The target is the large ribosomal subunit protein bL28 from Methylobacterium radiotolerans: MARRCELTGKAVQVGHLVSHSNRKTKCRFLPNLCNVTLQSDALGKRVRLRVTAHALRSVEHRGGLDAFLIKAGEGDLSQTARLLKREIHKKLAETPAAAA

The starting binder is a nanobody (VHH): QVQLVESGGGLVQPGGSLRLSCVASGFSLSSDDAYSMGWFRQAPGKEREGLSRIYNSPDDITSYSDSVKGRFTISRDNAKNTVYLQMNSLKPEDTAVYYCARIRFGGPFNSRGDYWGQGTQVTVSS

Folding the sequences together gives this model.
Amino acid sequence: MARRCELTGKAVQVGHLVSHSNRKTKCRFLPNLCNVTLQSDALGKRVRLRVTAHALRSVEHRGGLDAFLIKAGEGDLSQTARLLKREIHKKLAETPAAAA
Amino acid sequence: QVQLVESGGGLVQPGGSLRLSCVASGFSLSSDDAYSMGWFRQAPGKEREGLSRIYNSPDDITSYSDSVKGRFTISRDNAKNTVYLQMNSLKPEDTAVYYCARIRFGGPFNSRGDYWGQGTQVTVSS
């Protein structure tokens, strides 16, 4: 059974890799994958995902899970991530603008 | 330095239309930063009201408050670094100062914008 990133769907090779992801989440150092819990402000919940360090850096660069998912093309996402993207998209389109 | 400058306000009769513009400088609307642009308004004696947001996404996700949905349309032109608010079917109740804001994406939905313009007056009167 191939190990796959739950955001990008990329399969990972078994081998020596060191994942260094210390910013704001616990990251268990498994070859090529980290278990992380990410906040979705649009959905109002935390989401637990197993992801590559590269995907996690992309999430952080984009400013969080919601921003990452809505800016990513569906072809670049796993099935799990596409479902999350669609839920987030629906919530953002329904939410009225916040008062200042 | 980030700046937002609103224009396009003025006096218009009920039922009329105006198009507001918000020109951004100091950052690019097409950037990878996770943010949204929003329009707000404040009438005398009232709290500031959020009207519409447009998210920096490939499909330009938008949202509207109930008071303006169906009458107002937010859009953007990345080549001109400008966000627009097309206001149709204007009512006297729409009289207010209208503000453009950049709102960081990544926190709870709240009322805080990172940067605000100075505002442009819209008056709807016979």
């Amino acid at each position: 059974m191939a190990r796959r990133c739950e955001l990008t769907g990329k399969a990972v090779q078994v081998g020596h890799l060191v994942s260094h992801s210390n910013r704001k989440t616990k990251c268990r150092f498994l070859p090529n994958l980290c278990n992380v819990t990410l906040q979705s402000d649009a959905l109002g919940k935390r989401v637990r995902l197993r992801v590559t360090a590269h995907a996690l850096r992309s999430v952080e660069h984009r400013g969080g899970l919601d921003a990452f998912l809505i800016k990513a093309g569906e072809g670049d996402l796993s099935q799990t991530a596409r479902l999350l993207k669609r839920e987030i998209h629906k919530k953002l389109a329904e939410t009225p603008a916040a008062a200042a | 330095q980030v700046q937002l400058v609103e224009s396009g306000g003025g006096l218009v009769q009920p039922g009329g239309s105006l198009r507001l513009s918000c020109v951004a400088s100091g950052f690019s609307l097409s950037s990878d930063d996770a943010y949204s642009m929003g329009w707000f308004r404040q009438a005398p004696g009232k709290e500031r009201e959020g009207l519409s947001r447009i998210y920096n996404s490939p499909d330009d996700i938008t949202s509207y408050s109930d008071s303006v949905k169906g009458r107002f349309t937010i859009s953007r032109d990345n080549a001109k670094n400008t966000v627009y608010l097309q206001m149709n079917s204007l009512k006297p109740e729409d009289t207010a100062v209208y503000y453009c804001a950049r709102i960081r994406f990544g926190g709870p939905f709240n009322s805080r914008g990172d940067y605000w313009g100075q505002g442009t007056q819209v008056t709807v009167s016979s």

The site combines helical surface with the target's alanine-rich tail. CDR2 and CDR3 cover a nonpolar patch around target Ala67, Ile70 and Leu92, with the positive charges of target Arg62 and Lys71 nearby, while framework residues meet the tail. Numbering is sequential along each chain and follows no antibody scheme, and residues belong to the binder unless assigned to the target. All structures and outcomes here are computed predictions, untested by experiment. Each design is compared with its parent, the best design so far.

The first design makes D32E+D33R+N56D. In CDR1, Asp32 forms a salt bridge with target Arg62, while Asp33, like Asn56 in CDR2, only grazes target Lys71. The design outperforms the starting nanobody in silico and becomes the parent. Glu32 gives up the salt bridge, but Asp56 forms one with target Lys71, Arg33 rests against target Gly63, and Ala34 gains a backbone hydrogen bond with target Arg62. Charge pairing and a better seated CDR1 may both contribute, though this comparison cannot separate the swaps.

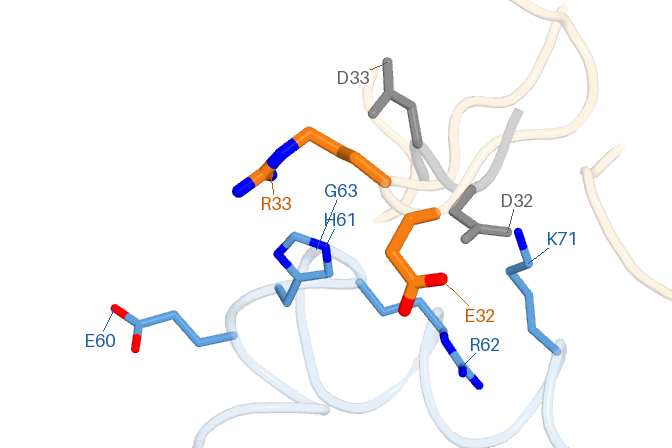
D33R and D32E beside target Glu60 to Gly63 and Lys71, with old side chains gray, new ones orange and target residues blue. Dashes in these pictures mark polar contacts in a single prediction; the text counts only contacts that most of the models share.

R33D restores aspartate where arginine lies against target Gly63. Predicted binding weakens, so the parent stays. The Asp33 backbone bonds to target Lys71, and Ala34 loses its bond to target Arg62. This isolated reversal suggests that arginine helps position CDR1, although the nearby positive charges might seem to invite an acid.

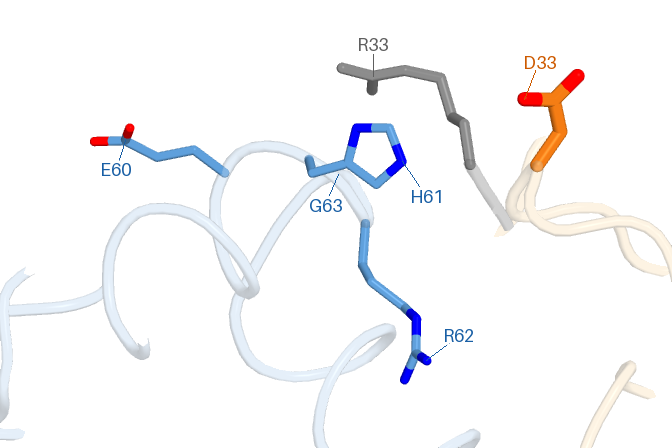
R33D with target Glu60, His61, Arg62 and Gly63.

D56S replaces the CDR2 aspartate paired with target Lys71. This design underperforms in silico and is dropped. Ser56 reaches the lysine through a backbone hydrogen bond, which probably cannot make up for the missing charge attraction.

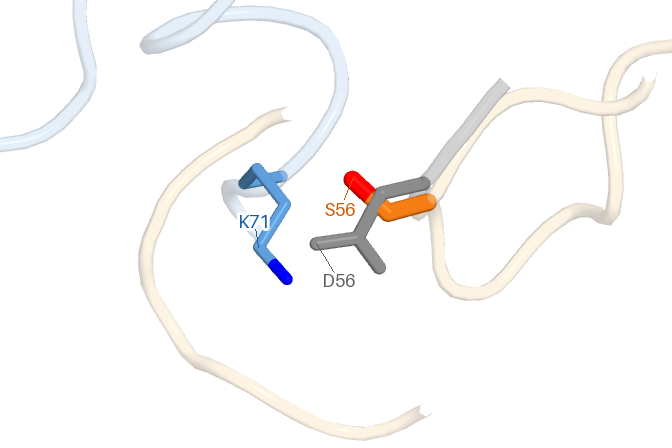
D56S beside target Lys71.

E32D+F105W+G107R alters CDR1 and CDR3. Glu32 lightly contacts target His61, Arg62 and Lys71; Phe105 covers target Asp66, Ala67, Ile70 and Leu92; Gly107 skims target Asp41. The combination is predicted to bind more weakly and is set aside. Trp105 extends to target Lys71, Arg107 finds no steady partner, and the Asp32 backbone bonds to that same lysine. Ala34 again loses its backbone bond, so a shifted CDR1 is one possible cause, but no single swap can be blamed.

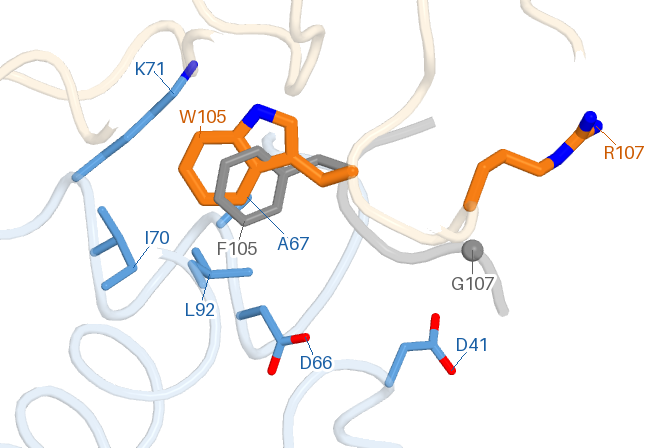
F105W and G107R with target Asp41, Asp66, Ala67, Ile70, Lys71 and Leu92.

G106L adds a side chain to a CDR3 glycine that brushes target Asp41 and Gly63. Predicted binding is about the same, and glycine is retained. Leu106 hardly engages the target, which may explain the indifference, although framework Phe40 gains contact with target Ala99.

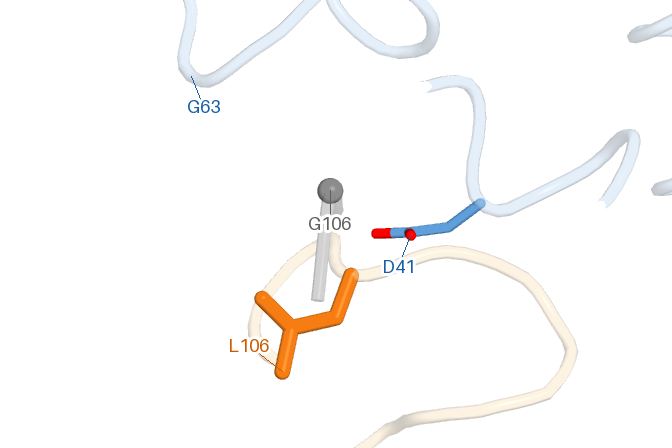
G106L near target Asp41 and Gly63.

In E32D+R33D+G113N, the swaps fall on the loosely engaged Glu32, on Arg33 beside target Gly63, and on a CDR3 glycine without lasting target contact. The result underperforms the parent in silico and is not kept. Both aspartates bond through their backbones to target Lys71, while Asn113 remains unengaged. Hydrogen bonds from Ala34 to target Arg62 and from Asp59 to target His89 disappear. The CDR1 changes resemble those of R33D alone, suggesting a shared cause.

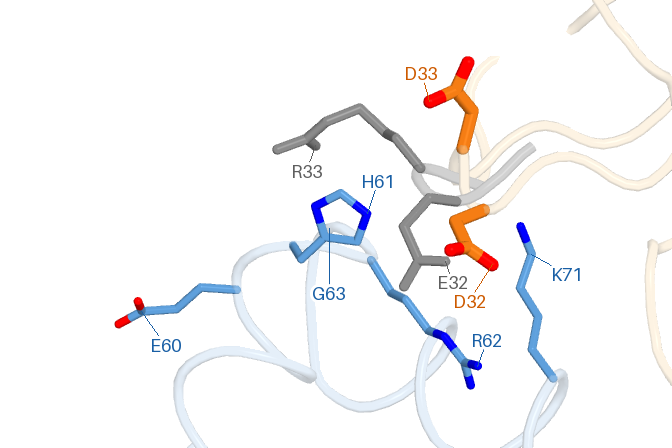
E32D and R33D with target Glu60 to Gly63 and Lys71.

E32F puts an aromatic ring where glutamate grazes target His61, Arg62 and Lys71. The design roughly ties in silico, so Glu32 stays. Phe32 lies against target His61 and Arg62, and its backbone bonds to the latter. Added contact evidently need not bring a net gain.

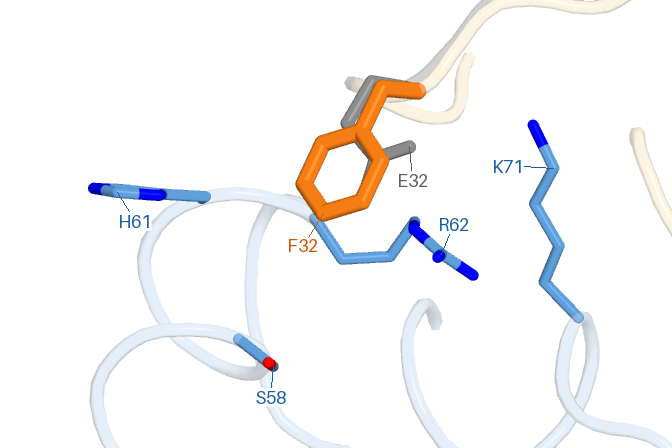
E32F with target Ser58, His61, Arg62 and Lys71.

T62V exchanges a hydroxyl for a methyl group at a CDR2 position on the fringe of target Leu92 and Ala93. It is predicted to bind more tightly and becomes the parent. Val62 touches those residues just as lightly, but Arg104 in CDR3 gains a salt bridge with target Asp41. Local contacts do not explain the benefit, which may be indirect.

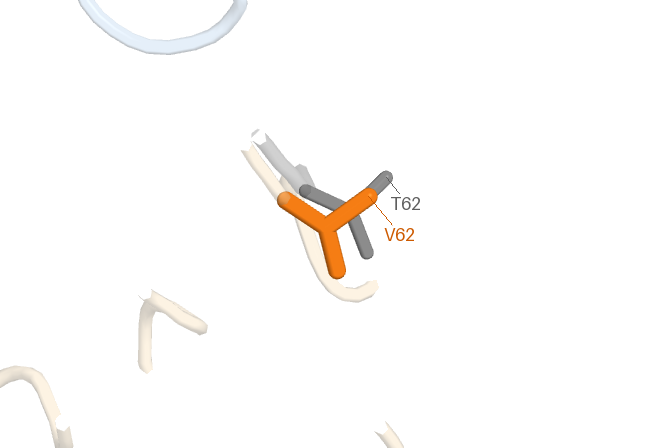
T62V, with no target residue close enough to be drawn.

Y55L+D56Q+I103Y replaces the CDR2 tyrosine against target Leu92, the aspartate paired with target Lys71, and a CDR3 isoleucine with no steady target contact. Computed binding is far weaker, and the swaps are discarded. Leu55 still meets target Leu92 and Tyr103 finds no partner, but Gln56 loses the salt bridge and Gly106 loses a backbone bond to target Ala42. The missing charge probably contributes, as with D56S, though the other swaps may add to the cost.

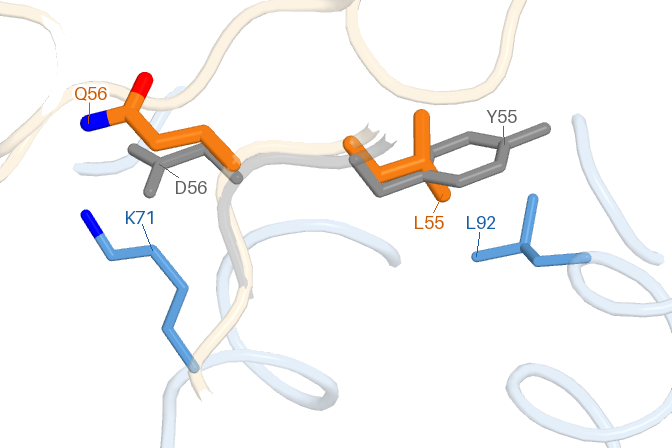
Y55L and D56Q with target Lys71 and Leu92.

I103G removes the side chain of that same unengaged isoleucine. The design outperforms its parent in silico and takes its place. Gly103 has no steady target contact either, and Gly106 loses its bond to target Ala42, but Phe40 gains contact with target Ala97 and Ala99, and Pro108 with target Ala100. Less bulk or a freer backbone may let CDR3 and the framework accommodate the tail better.

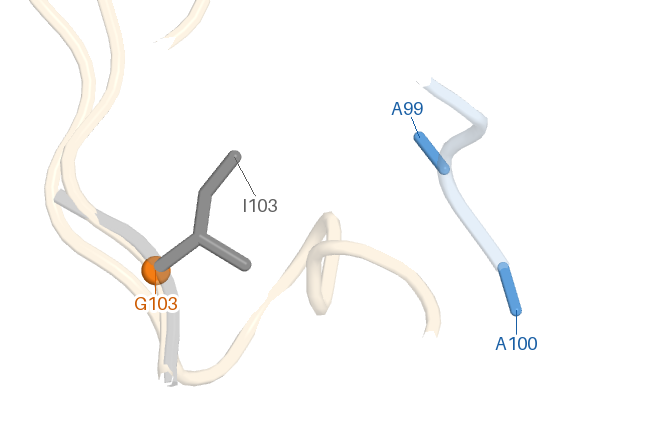
I103G with target Ala99 and Ala100.

R104H replaces the arginine that forms a salt bridge with target Asp41. Predicted binding changes little, and Arg104 is kept. His104 has no stable target contact, and Phe109 and Ser111 lose some of their hold on the tail. These losses leave the tie unexplained, but the salt bridge appears dispensable.

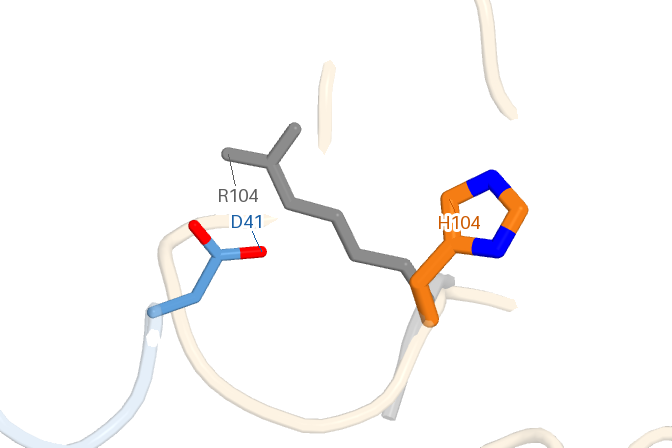
R104H beside target Asp41.

F105L puts a smaller nonpolar side chain in place of the ring spanning target Asp66, Ala67, Ile70 and Leu92. It underperforms by a wide margin in silico, so phenylalanine stays. Leu105 no longer reaches target Leu92, while Arg33 loses target Glu60 and Gly63 and Asp59 loses target His89. The ring probably bridges the helical patch in a way that keeps the other loops in register.

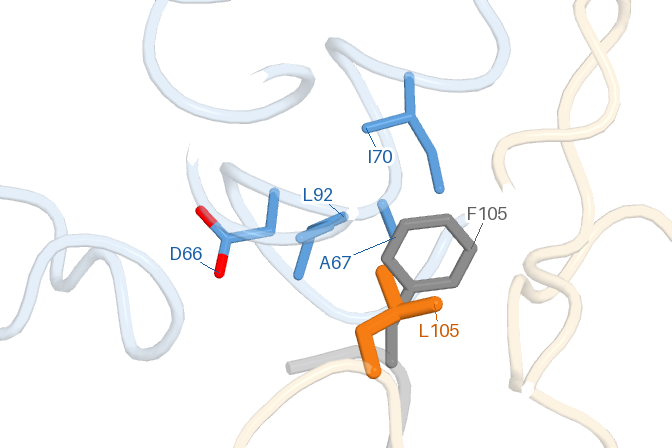
F105L with target Asp66, Ala67, Ile70 and Leu92.

Next comes E32D+R33D+F109Y. In the current parent, Glu32 hydrogen-bonds to target His61 and Arg62, Arg33 bonds to the backbone of target Glu60, and Phe109 in CDR3 lies against target Ala99. The design is predicted to bind much more weakly and is dropped. Both aspartate backbones turn to target Lys71, and Ala34 loses target Arg62. Tyr109 keeps the backbone bonds to target Ala98 and Ala100 but loses the side-chain packing. Disruption of CDR1 is again a likely factor, while the tyrosine's share is unknown.

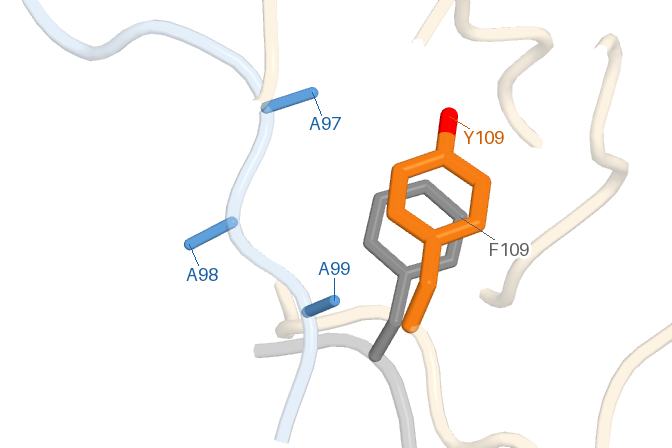
F109Y with target Ala97, Ala98 and Ala99.

A34V enlarges the CDR1 alanine whose backbone pairs with that of target Arg62. Modelled binding is weaker, leaving the parent in place. The Val34 backbone bonds to target Lys71 instead, and Arg33 loses target Glu60 and Gly63. A branched side chain may not fit the parent's loop arrangement.

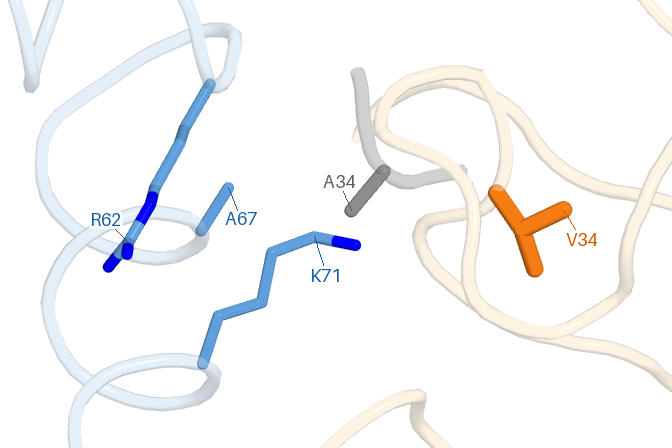
A34V with target Arg62, Ala67 and Lys71.

P58Y swaps a CDR2 proline in glancing contact with target Ile70 and Lys71. In silico, the design falls far below the parent and is rejected. Tyr58 gains a backbone bond to target Ile70 and lies along target Lys71, Ala72 and Gly73, yet Arg33 loses target Gly63 and Asp59 loses target His89. The added bulk, or the loss of proline's rigidity, may displace more useful contacts.

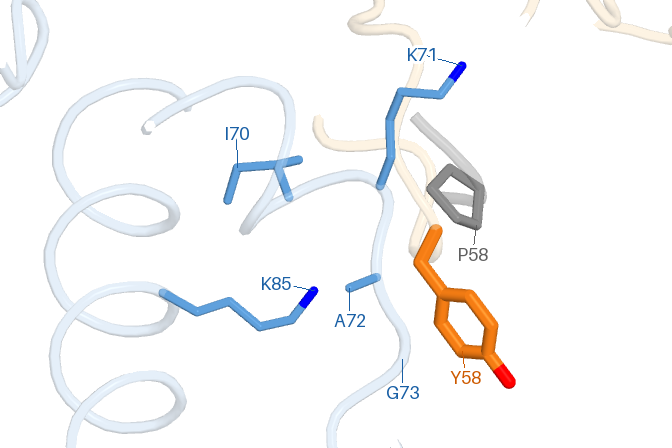
P58Y with target Ile70 to Gly73 and Lys85.

A34E introduces an acid at the alanine bonded to the backbone of target Arg62. Much weaker binding is predicted, and alanine is retained. Glu34 settles against target Ala67 without that bond, and Ser31, Glu32 and Arg33 all lose contacts. Together with A34V, this suggests that the position needs a small side chain.

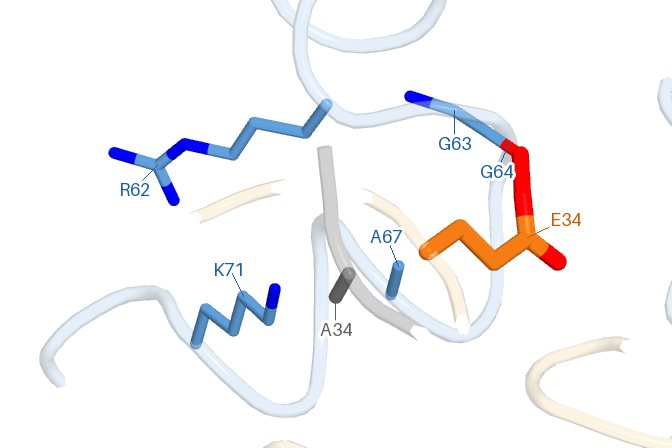
A34E with target Arg62, Gly63, Gly64, Ala67 and Lys71.

G107D replaces the CDR3 glycine that skirts target Asp41 and Ala42. The design greatly underperforms in silico and is not adopted. Asp107 brings its negative charge close to target Asp41, while Arg33 loses target Gly63 and Ser111 loses its backbone pairing with target Ala100. Repulsion is a likely cause, perhaps compounded by the loss of glycine's flexibility.

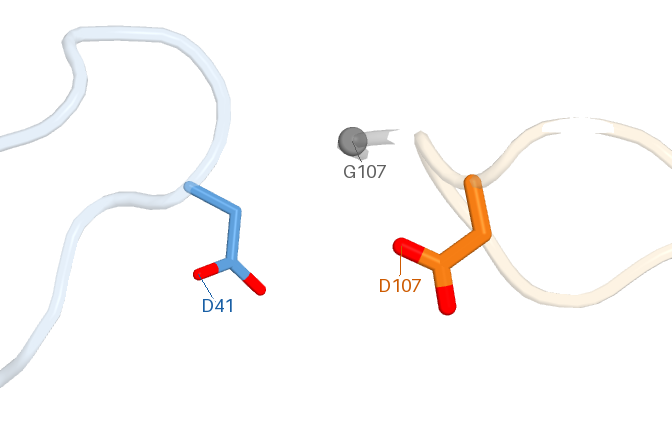
G107D beside target Asp41.

The best design overall carries D32E+D33R+N56D+T62V+I103G. It far outperforms the starting nanobody in silico, and its interface is predicted with confidence.

Its sequence is: QVQLVESGGGLVQPGGSLRLSCVASGFSLSSERAYSMGWFRQAPGKEREGLSRIYDSPDDIVSYSDSVKGRFTISRDNAKNTVYLQMNSLKPEDTAVYYCARGRFGGPFNSRGDYWGQGTQVTVSS

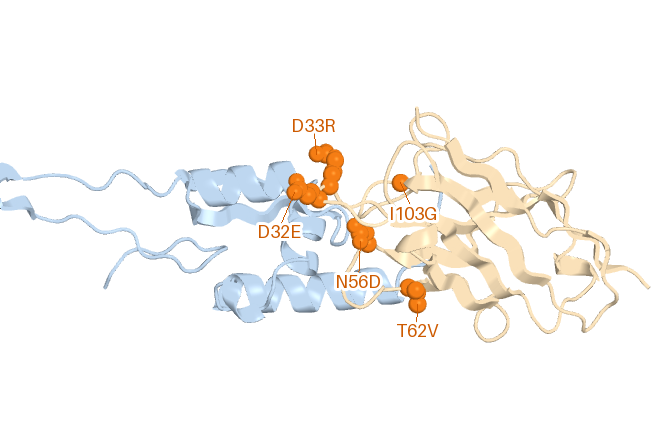
The final complex, with the target pale blue, the binder pale orange and side chains that differ from the start as orange spheres.

For this target, the predictions favor a nonpolar core in which the Phe105 ring spans target Ala67, Ile70 and Leu92, accompanied by Tyr55 and Ile61. Beside it, they favor an acid at binder position 56 for target Lys71, and arginine at 33 with a small alanine at 34 to seat CDR1 along target Glu60 to Gly63. Position 32 accepts glutamate or phenylalanine, and 104 accepts arginine or histidine. Valine at 62 and glycine at 103 seem to help indirectly, and the target's tail is held by Phe40, Trp116 and the CDR3 backbone. The predictions disfavor aspartate at 33 or 107, a neutral residue at 56, larger side chains at 34, tyrosine in place of Pro58, and shrinking Phe105 to leucine.